Refining a Minibinder Against a LytTR Family Transcriptional Regulator

The target was a LytTR family transcriptional regulator, or possibly one domain of it. Its site combined hydrophobic helix and strand surfaces with loops rich in polar and charged side chains.

Target sequence: MKIIIFEDERHNAERLIQLLQKCLPVIDVVAIIESVEDGIKWFDNQDNTADLIFMDIQLSDGNCFELFERRDVQIPIVFTTAYDSFALQAFKVYSVDYLMKPIDVKDLKRAIEKYEYFKLPANSGVNISKIAEEFSKRENTRFIGKINNQLIYVKAKDIAHIHFADGLTWATTMTDQKIPLDYSLDQIEKLLDKNLFFRINRKLIIHIDAIKKITTYYNSRFILQLSPAVDVEAIISRERVNGFKAWLEGQTISS

Starting binder, three helices in 85 residues: GRRERYYMGALTFLGVRLINYYSEMDSEEEAEEFLRRSYAEFRRAFAVEQNGDPEALRILDESFREILPQLLRVFRKHLEWRARQ

Structure prediction before any mutation:
């Protein structure tokens, strides 16, 4: 696994490498980058590649978002931070998007396992797509939602659809209960059974049993009526129409 | 000091959340609404941490006014990349 480390303190980078050696059989740290400017130089060289980035929020000449203002980075990132506040801790349970320093080996192992589990394999020798499919078929997949400062479970099997609106990800259950989730649709899509759920556009994922009616629309698009109803338009985006038809093929496509 | 810690806490929360939600948003206006809602959530948790200290809240609000334009530039860069795909 080729890894980049963005860290401006050498001893912190060395400690992260030691922890990574405990979590992975073979690592290849291809770069240790201390600054935004050195990061830009690294990404501007087209021969430079990596599989995963560990990114400190604060670097020697600025914060990592100054890098992202100037370059779009498509390599997966595990963020690290020394800034531990109650507000950050309050959201830690719902999102594993960053590691607090000093890095705990258990948290690091969990972050790596998440990356490897959802990594799309090209030539890895491990069938990640089959592993993700098996995980998605688990009837016990659950999401944690928050209503009025209370944590609640939502079972994937009970979800009719999931949509992004008003700055939140909303799950609607088969019984019309609306539950905000602290997950992006990209994260949820990876965890769901792809035989039962389909993302019809950037803002809406549906369960097949939530489809009440499929109506053709101009230019060979589809409009869905869902049960329970959704507060956003259930229009299949043009680029997803062929995928939607293929998804329905195991269940005779109506003409 | 205190100002830097508050700034970096807000920047970390908002910036990481923005990146995780990139694909759900199609315009800078949507990203701004998302960041303002996310800030309101962070601010409520922060206010509990600070026992409602008005000076701490003022410093955090000043930090957000600096952070928001930066993160909107980050999102704009992402939209430029997406348009070229």
């Amino acid at each position: 696994m080729k890894i980049i480390i963005f860290e401006d303190e050498r001893h912190n980078a060395e400690r992260l490498i030691q922890l990574l050696q405990k979590c992975l059989p073979v690592i290849d740290v291809v770069a240790i980058i201390e600054s935004v400017e050195d990061g830009i130089k690294w990404f501007d060289n087209q021969d430079n590649t990596a599989d995963l980035i560990f990114m400190d929020i604060q670097l020697s000449d600025g914060n990592c978002f100054e890098l992202f203002e100037r370059r779009d980075v498509q390599i997966p990132i595990v963020f690290t931070t020394a800034y531990d506040s109650f507000a950050l801790q309050a959201f830690k349970v719902y999102s594993v998007d960053y590691l607090m320093k000093p890095i705990d080996v258990k948290d690091l192992k969990r972050a790596i396992e998440k990356y490897e589990y959802f990594k799309l394999p090209a030539n890895s020798g491990v069938n990640i797509s089959k592993i993700a499919e098996e995980f998605s078929k688990r009837e016990n997949t659950r999401f944690i939602g928050k209503i009025n400062n209370q944590l609640i479970y939502v079972k994937a099997k009970d979800i009719a659809h999931i949509h992004f609106a008003d700055g939140l990800t909303w799950a609607t259950t088969m019984t019309d209960q609306k539950i905000p989730l602290d997950y992006s649709l990209d994260q949820i899509e990876k965890l769901l059974d792809k035989n039962l759920f389909f993302r019809i556009n950037r803002k809406l994922i549906i369960h097949i049993d939530a489809i009440k009616k499929i109506t053709t629309y101009y230019n060979s698009r589809f409009i869905l009526q869902l049960s329970p109803a959704v507060d956003v338009e259930a229009i299949i985006s043009r680029e997803r129409v062929n995928g939607f038809k293929a998804w329905l093929e195991g269940q005779t496509i109506s003409s | 000091g205190r100002r830097e810690r508050y700034y970096m806490g807000a920047l970390t929360f908002l910036g990481v959340r923005l990146i995780n939600y990139y694909s759900e948003m199609d315009s800078e206006e949507e990203a701004e609404e998302f960041l303002r809602r996310s800030y309101a959530e962070f601010r409520r948790a922060f206010a509990v941490e600070q026992n409602g200290d008005p000076e701490a809240l003022r410093i955090l609000d000043e930090s957000f006014r600096e952070i928001l334009p930066q993160l909107l530039r980050v999102f704009r860069k992402h939209l430029e990349w997406r348009a070229r795909q």

Every structure and outcome here was computed, not measured. Each trial altered the binder and was compared with the template, the best design up to that point.

Trial 1. Leucine 11 to asparagine and alanine 45 to lysine together made predicted binding far worse. Leu11, in helix 1, had packed against the target's Asn63 and Phe65, and Ala45, in helix 2, against its Ala87. The variant could not be placed reliably. Either polar replacement may have spoiled a hydrophobic contact.

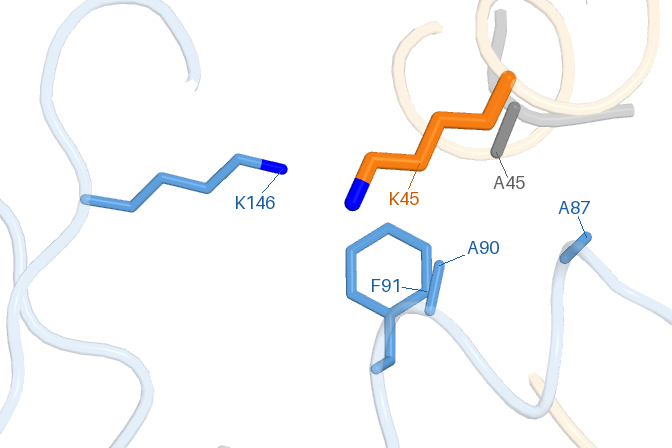
Alanine 45 to lysine, overlaid on the earlier pose near target Ala87 and Phe91, with the old side chain gray, the new one orange and target residues blue. Throughout, dashed lines are the polar contacts of just the one model drawn; the discussion ignores those that don't recur across predictions.

Trial 2. Glutamate 24 to phenylalanine seemed to favor complex formation in the model. This loop glutamate had formed a salt bridge with the target's Arg199 but also lay near its negative Asp186. The phenylalanine found no stable partner, and the binder shifted, gaining packing on target Leu88 and Phe91. Relief of charge repulsion may have helped, though the shift blurred the cause. This variant became the template.

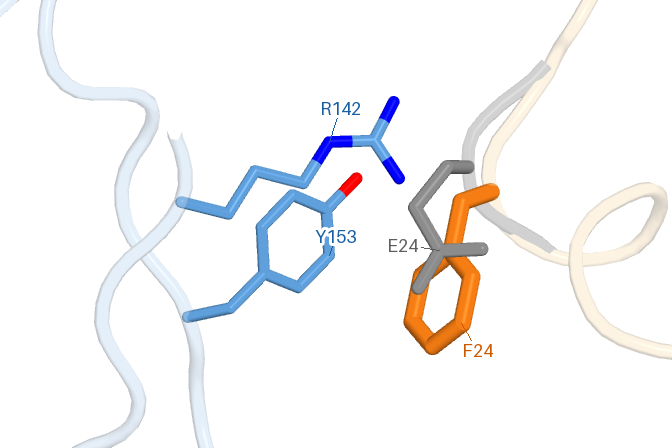
Glutamate 24 to phenylalanine, with the old binder overlaid on the new pose, and target Arg142 and Tyr153.

Trial 3. Adding glycine 9 to leucine and phenylalanine 24 to glutamine was expected to tighten binding. In helix 1, Gly9 had only grazed the target, whereas leucine packed against its Tyr83, Asp84, Ser85 and Leu88. With the pose shifting again, Gln24 nestled against target Phe164, Ser184 and Leu185 and hydrogen-bonded to Thr169 and the Leu185 backbone. Either change could have contributed, and both entered the template.

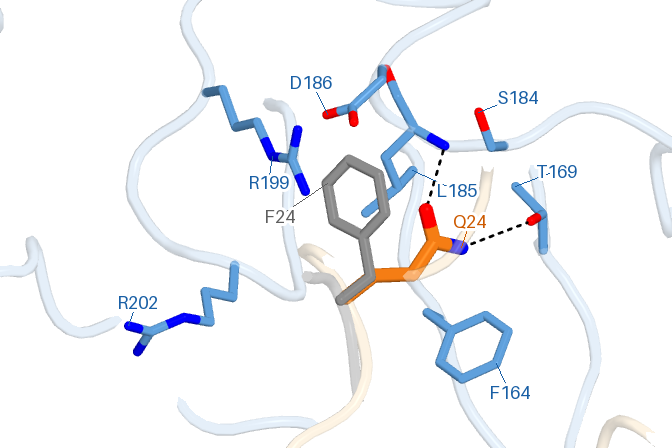
Phenylalanine 24 to glutamine, with the old binder overlaid on the new pose, near target Phe164, Thr169 and Leu185.

Trial 4. With glutamate 41 to tryptophan and arginine 73 to histidine, predicted binding deteriorated sharply. In helix 2, tryptophan kept the glutamate's contact with target Phe91, added Tyr94 and removed a like-charge pairing with Asp182. In helix 3, histidine gave up the arginine's salt bridge to target Glu69. That loss or the tryptophan's bulk may have been responsible.

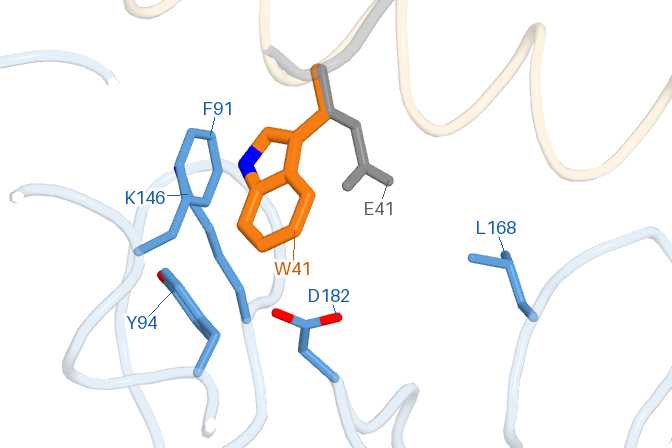
Glutamate 41 to tryptophan near target Phe91, Tyr94 and Asp182.

Trial 5. Serine 23 to asparagine seemed to leave modelled complex formation unaffected. The loop serine had hydrogen-bonded to the target's Asp186 and Arg199, while asparagine bonded to Asp72, Asp186 and Arg202. This polar patch apparently accepted either side chain, and the template kept serine.

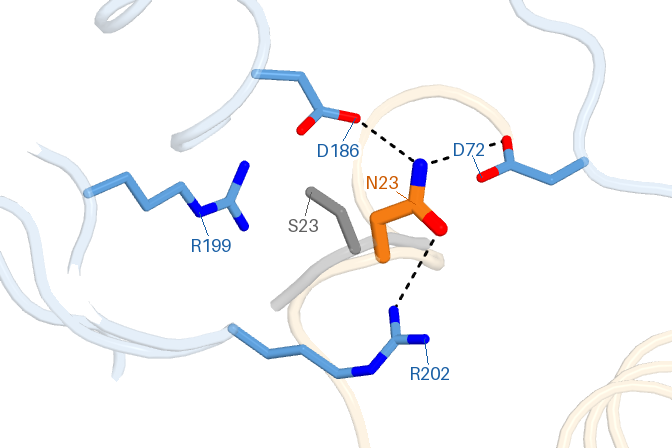
Serine 23 to asparagine among target Asp72, Asp186, Arg199 and Arg202.

Trial 6. Changing valine 16 to glutamate was predicted to make binding much weaker. The helix 1 valine had rested on the target's Phe79. Glutamate also reached Val96 and hydrogen-bonded to the Asp97 backbone, but that bond probably could not repay the cost of burying a charge among hydrophobic side chains.

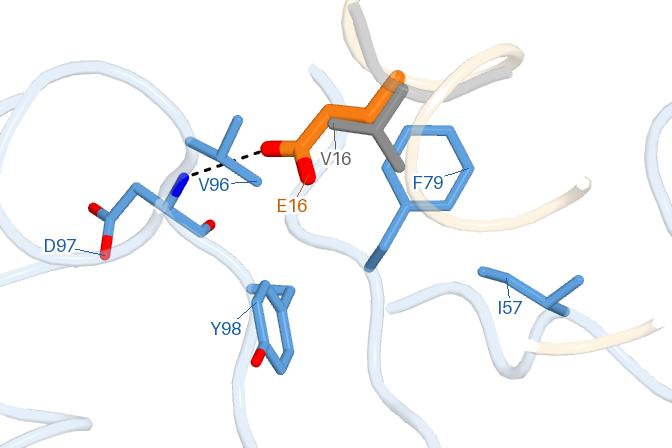
Valine 16 to glutamate near target Phe79, Val96 and Asp97.

Trial 7. For tyrosine 21 to isoleucine with glutamine 24 to aspartate, computed binding fell steeply. Tyr21, at the end of helix 1, had packed against the target's Phe164, Tyr183 and Ser184 and bonded to its backbone, close to Gln24. Neither replacement held a lasting contact, and the binder moved. The pair seemed to have removed an anchor.

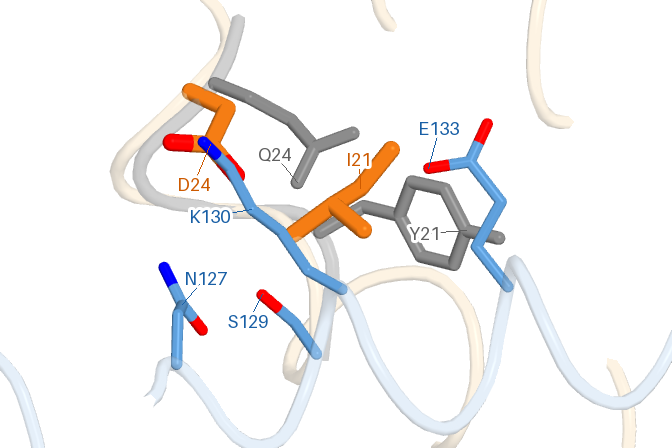
Tyrosine 21 to isoleucine and glutamine 24 to aspartate, with the old binder overlaid on the new pose, and target Asn127, Ser129, Lys130 and Glu133.

Trial 8. Methionine 25 to leucine left predicted complex formation about the same. Both loop side chains packed against the target's Phe164, suggesting that either hydrophobic shape served. Methionine stayed.

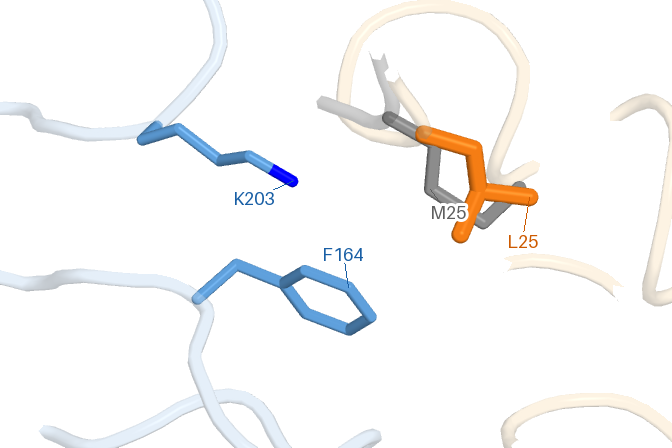
Methionine 25 to leucine near target Phe164 and Lys203.

Trial 9. Leucine 71 to phenylalanine was expected to weaken binding. Both packed against the target's Phe65 from helix 3, but with the ring present, binder Leu11 lost Phe65 and binder Arg73 lost its salt bridge. The larger side chain may have crowded a shared surface.

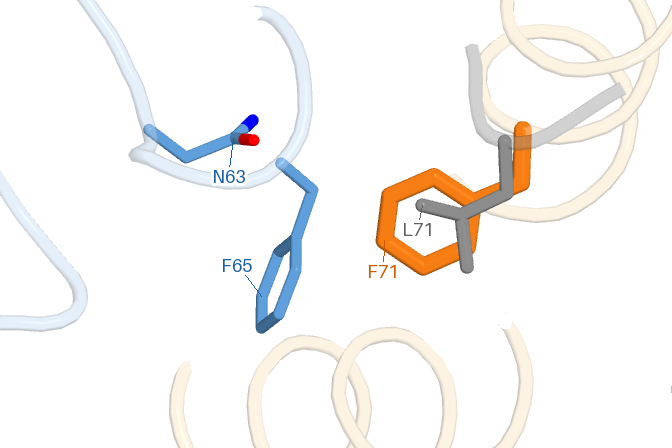
Leucine 71 to phenylalanine beside target Asn63 and Phe65.

Trial 10. With arginine 5 to tyrosine and phenylalanine 42 to tyrosine, modelled binding deteriorated. Position 5, in helix 1, still touched the target's Tyr83 and Asp84 backbone, and position 42, in helix 2, still met its Ala87, Leu88 and Phe91. Binder Glu4 and Arg73 lost polar interactions while other contacts appeared, leaving no clear explanation.

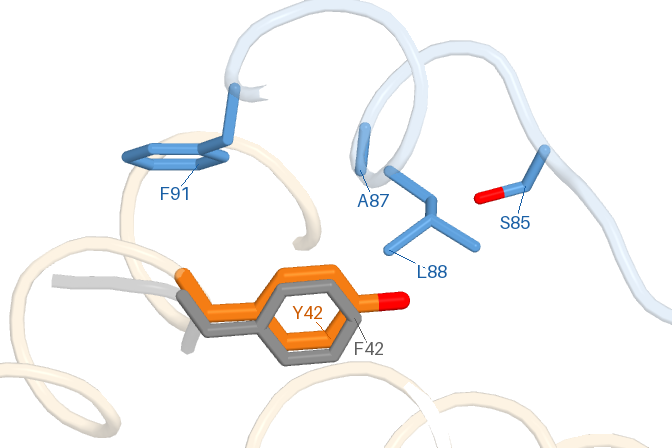
Phenylalanine 42 to tyrosine near target Ala87, Leu88 and Phe91.

Trial 11. Glutamine 70 to phenylalanine seemed to favor the predicted complex. The helix 3 glutamine had hydrogen-bonded to the target's Asn63, whereas the ring packed across Asn63, Phe65 and Glu66. Covering this partly aromatic surface was probably worth more than an exposed hydrogen bond. Phe70 joined the template.

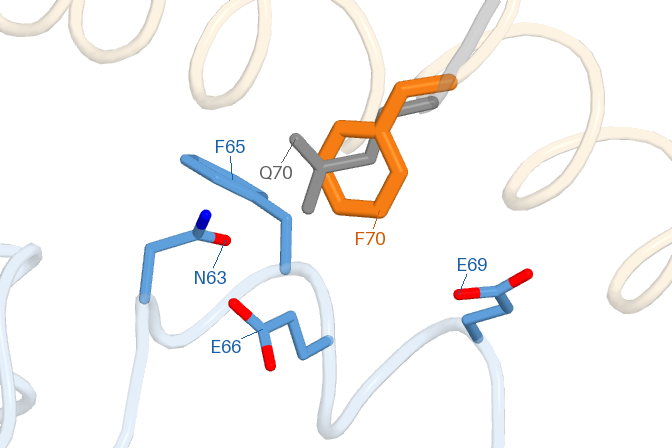
Glutamine 70 to phenylalanine near target Asn63, Phe65 and Glu66.

Trial 12. Adding threonine 12 to isoleucine and glutamine 24 to glutamate was predicted to loosen binding. In helix 1, isoleucine kept the threonine's contact with target Ile57 and traded Thr81 for Tyr83, Leu88 and Tyr98. Glu24 lost the bond to target Thr169 and returned a negative charge beside Asp186. Repulsion was a plausible cause, although the isoleucine's share was unknown.

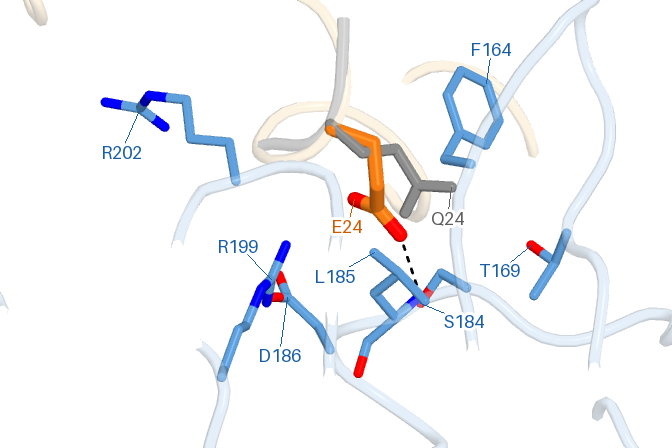
Glutamine 24 to glutamate near target Thr169, Leu185 and Asp186.

Trial 13. For phenylalanine 46 to leucine, computed binding was essentially unchanged. The helix 2 phenylalanine had only brushed the target's Ala87, and leucine packed against it. This small contact apparently mattered little, and phenylalanine remained.

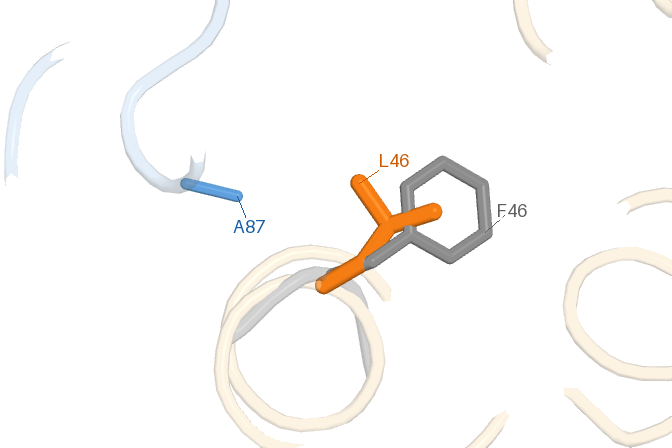
Phenylalanine 46 to leucine beside target Ala87.

Trial 14. Glutamine 24 to glutamate with glutamate 41 to arginine seemed to strongly disfavor the modelled complex. Arg41 turned a like-charge pairing with target Asp182 into a salt bridge, and Glu24 formed another with target Arg199. However, Glu24 again lost Thr169 and sat near Asp186. That may have outweighed the new bridges, though the contacts did not explain so large a drop.

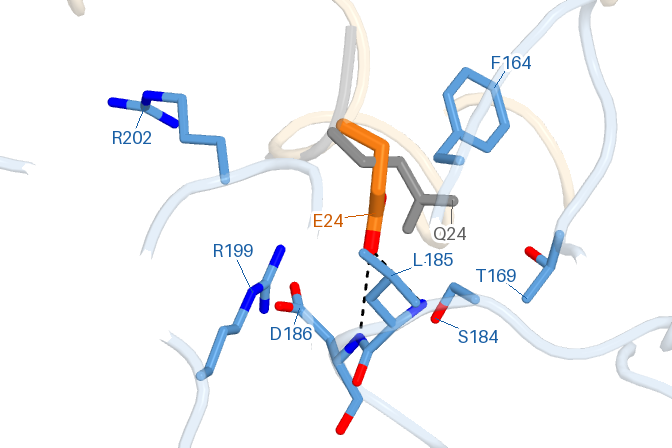
Glutamine 24 to glutamate near target Thr169, Asp186 and Arg199.

Trial 15. Changing glutamine 24 to methionine was expected to make binding weaker. Methionine preserved the packing on target Phe164, Ser184 and Leu185 but made none of the glutamine's hydrogen bonds. As the only change, it suggested that the amide contributed something beyond filling space.

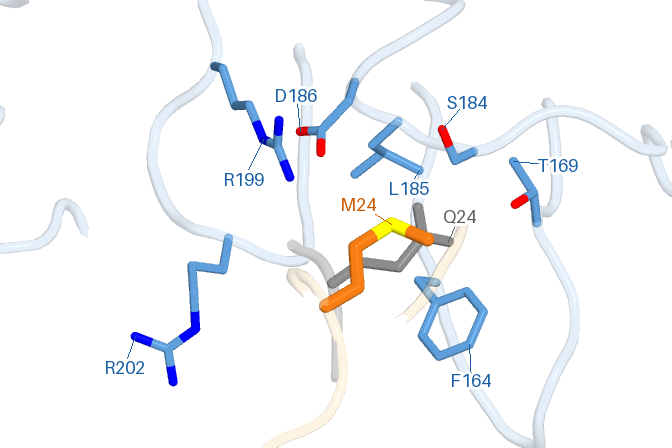
Glutamine 24 to methionine near target Phe164, Thr169 and Leu185.

Trial 16. With tryptophan 81 to phenylalanine, predicted binding held roughly steady. Near the end of helix 3, the smaller ring lost the target's Phe68 but kept Arg70, Arg71 and Asp72, which apparently sufficed. The template retained tryptophan.

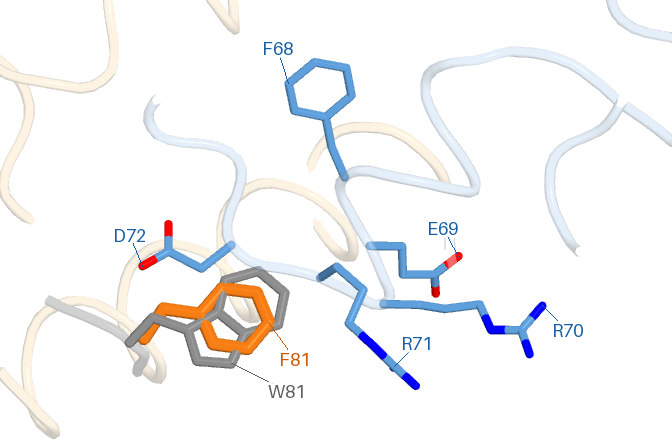
Tryptophan 81 to phenylalanine near target Phe68, Arg70, Arg71 and Asp72.

Trial 17. Leucine 9 to glutamate with tyrosine 21 to histidine seemed to disfavor complex formation in the model. Glu9 touched the same target residues as leucine, Tyr83, Ser85 and Leu88, but brought a charge to a largely nonpolar patch. His21 stayed against target Tyr183 and Ser184 but no longer reached Phe164. Either could have explained the decline.

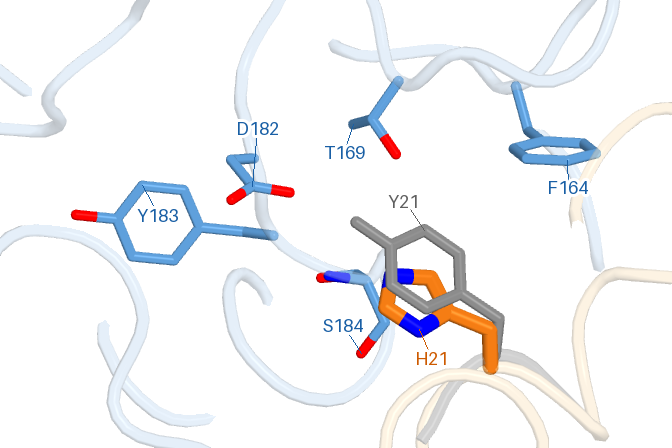
Tyrosine 21 to histidine near target Phe164, Tyr183 and Ser184.

The best design came from trial 11 and differed from the start by glycine 9 to leucine, glutamate 24 to glutamine and glutamine 70 to phenylalanine. It was predicted to bind far better than the starting binder, with a confidently modelled interface.

Final sequence: GRRERYYMLALTFLGVRLINYYSQMDSEEEAEEFLRRSYAEFRRAFAVEQNGDPEALRILDESFREILPFLLRVFRKHLEWRARQ

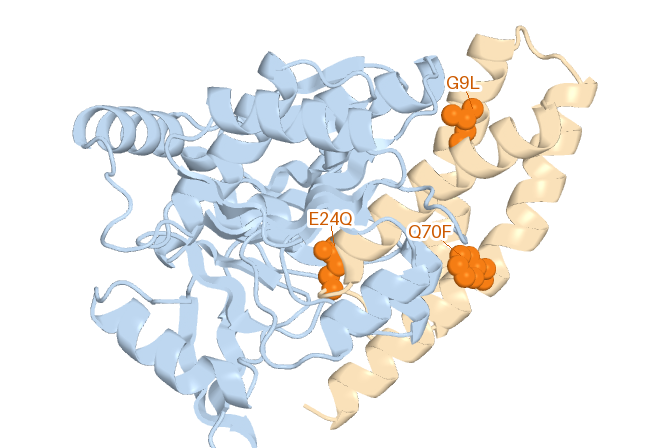
The final complex, with the target pale blue, the binder pale orange and side chains that differ from the start as orange spheres.

Overall, the predictions favored a largely hydrophobic interface with well-placed polar groups. Binder Val16 and Ile19 covered target Phe79, binder Leu11, Phe70 and Leu71 surrounded target Phe65, and binder Leu9, Phe13 and Phe42 met target Leu88. Near target Phe164, the preferred arrangement was tyrosine at binder position 21 and a neutral, hydrogen-bonding glutamine at 24. Positions 23, 25, 46 and 81 tolerated conservative changes.

The predictions argued against a negative charge at 16, a larger ring at 71 and a purely hydrophobic replacement for Gln24. Less certainly, because these changes came in pairs, they discouraged acids at 9 and 24, polar residues at 11 and 45, smaller side chains at 21, and replacing Glu41 or Arg73. Extra contacts or salt bridges alone did not ensure better predicted binding.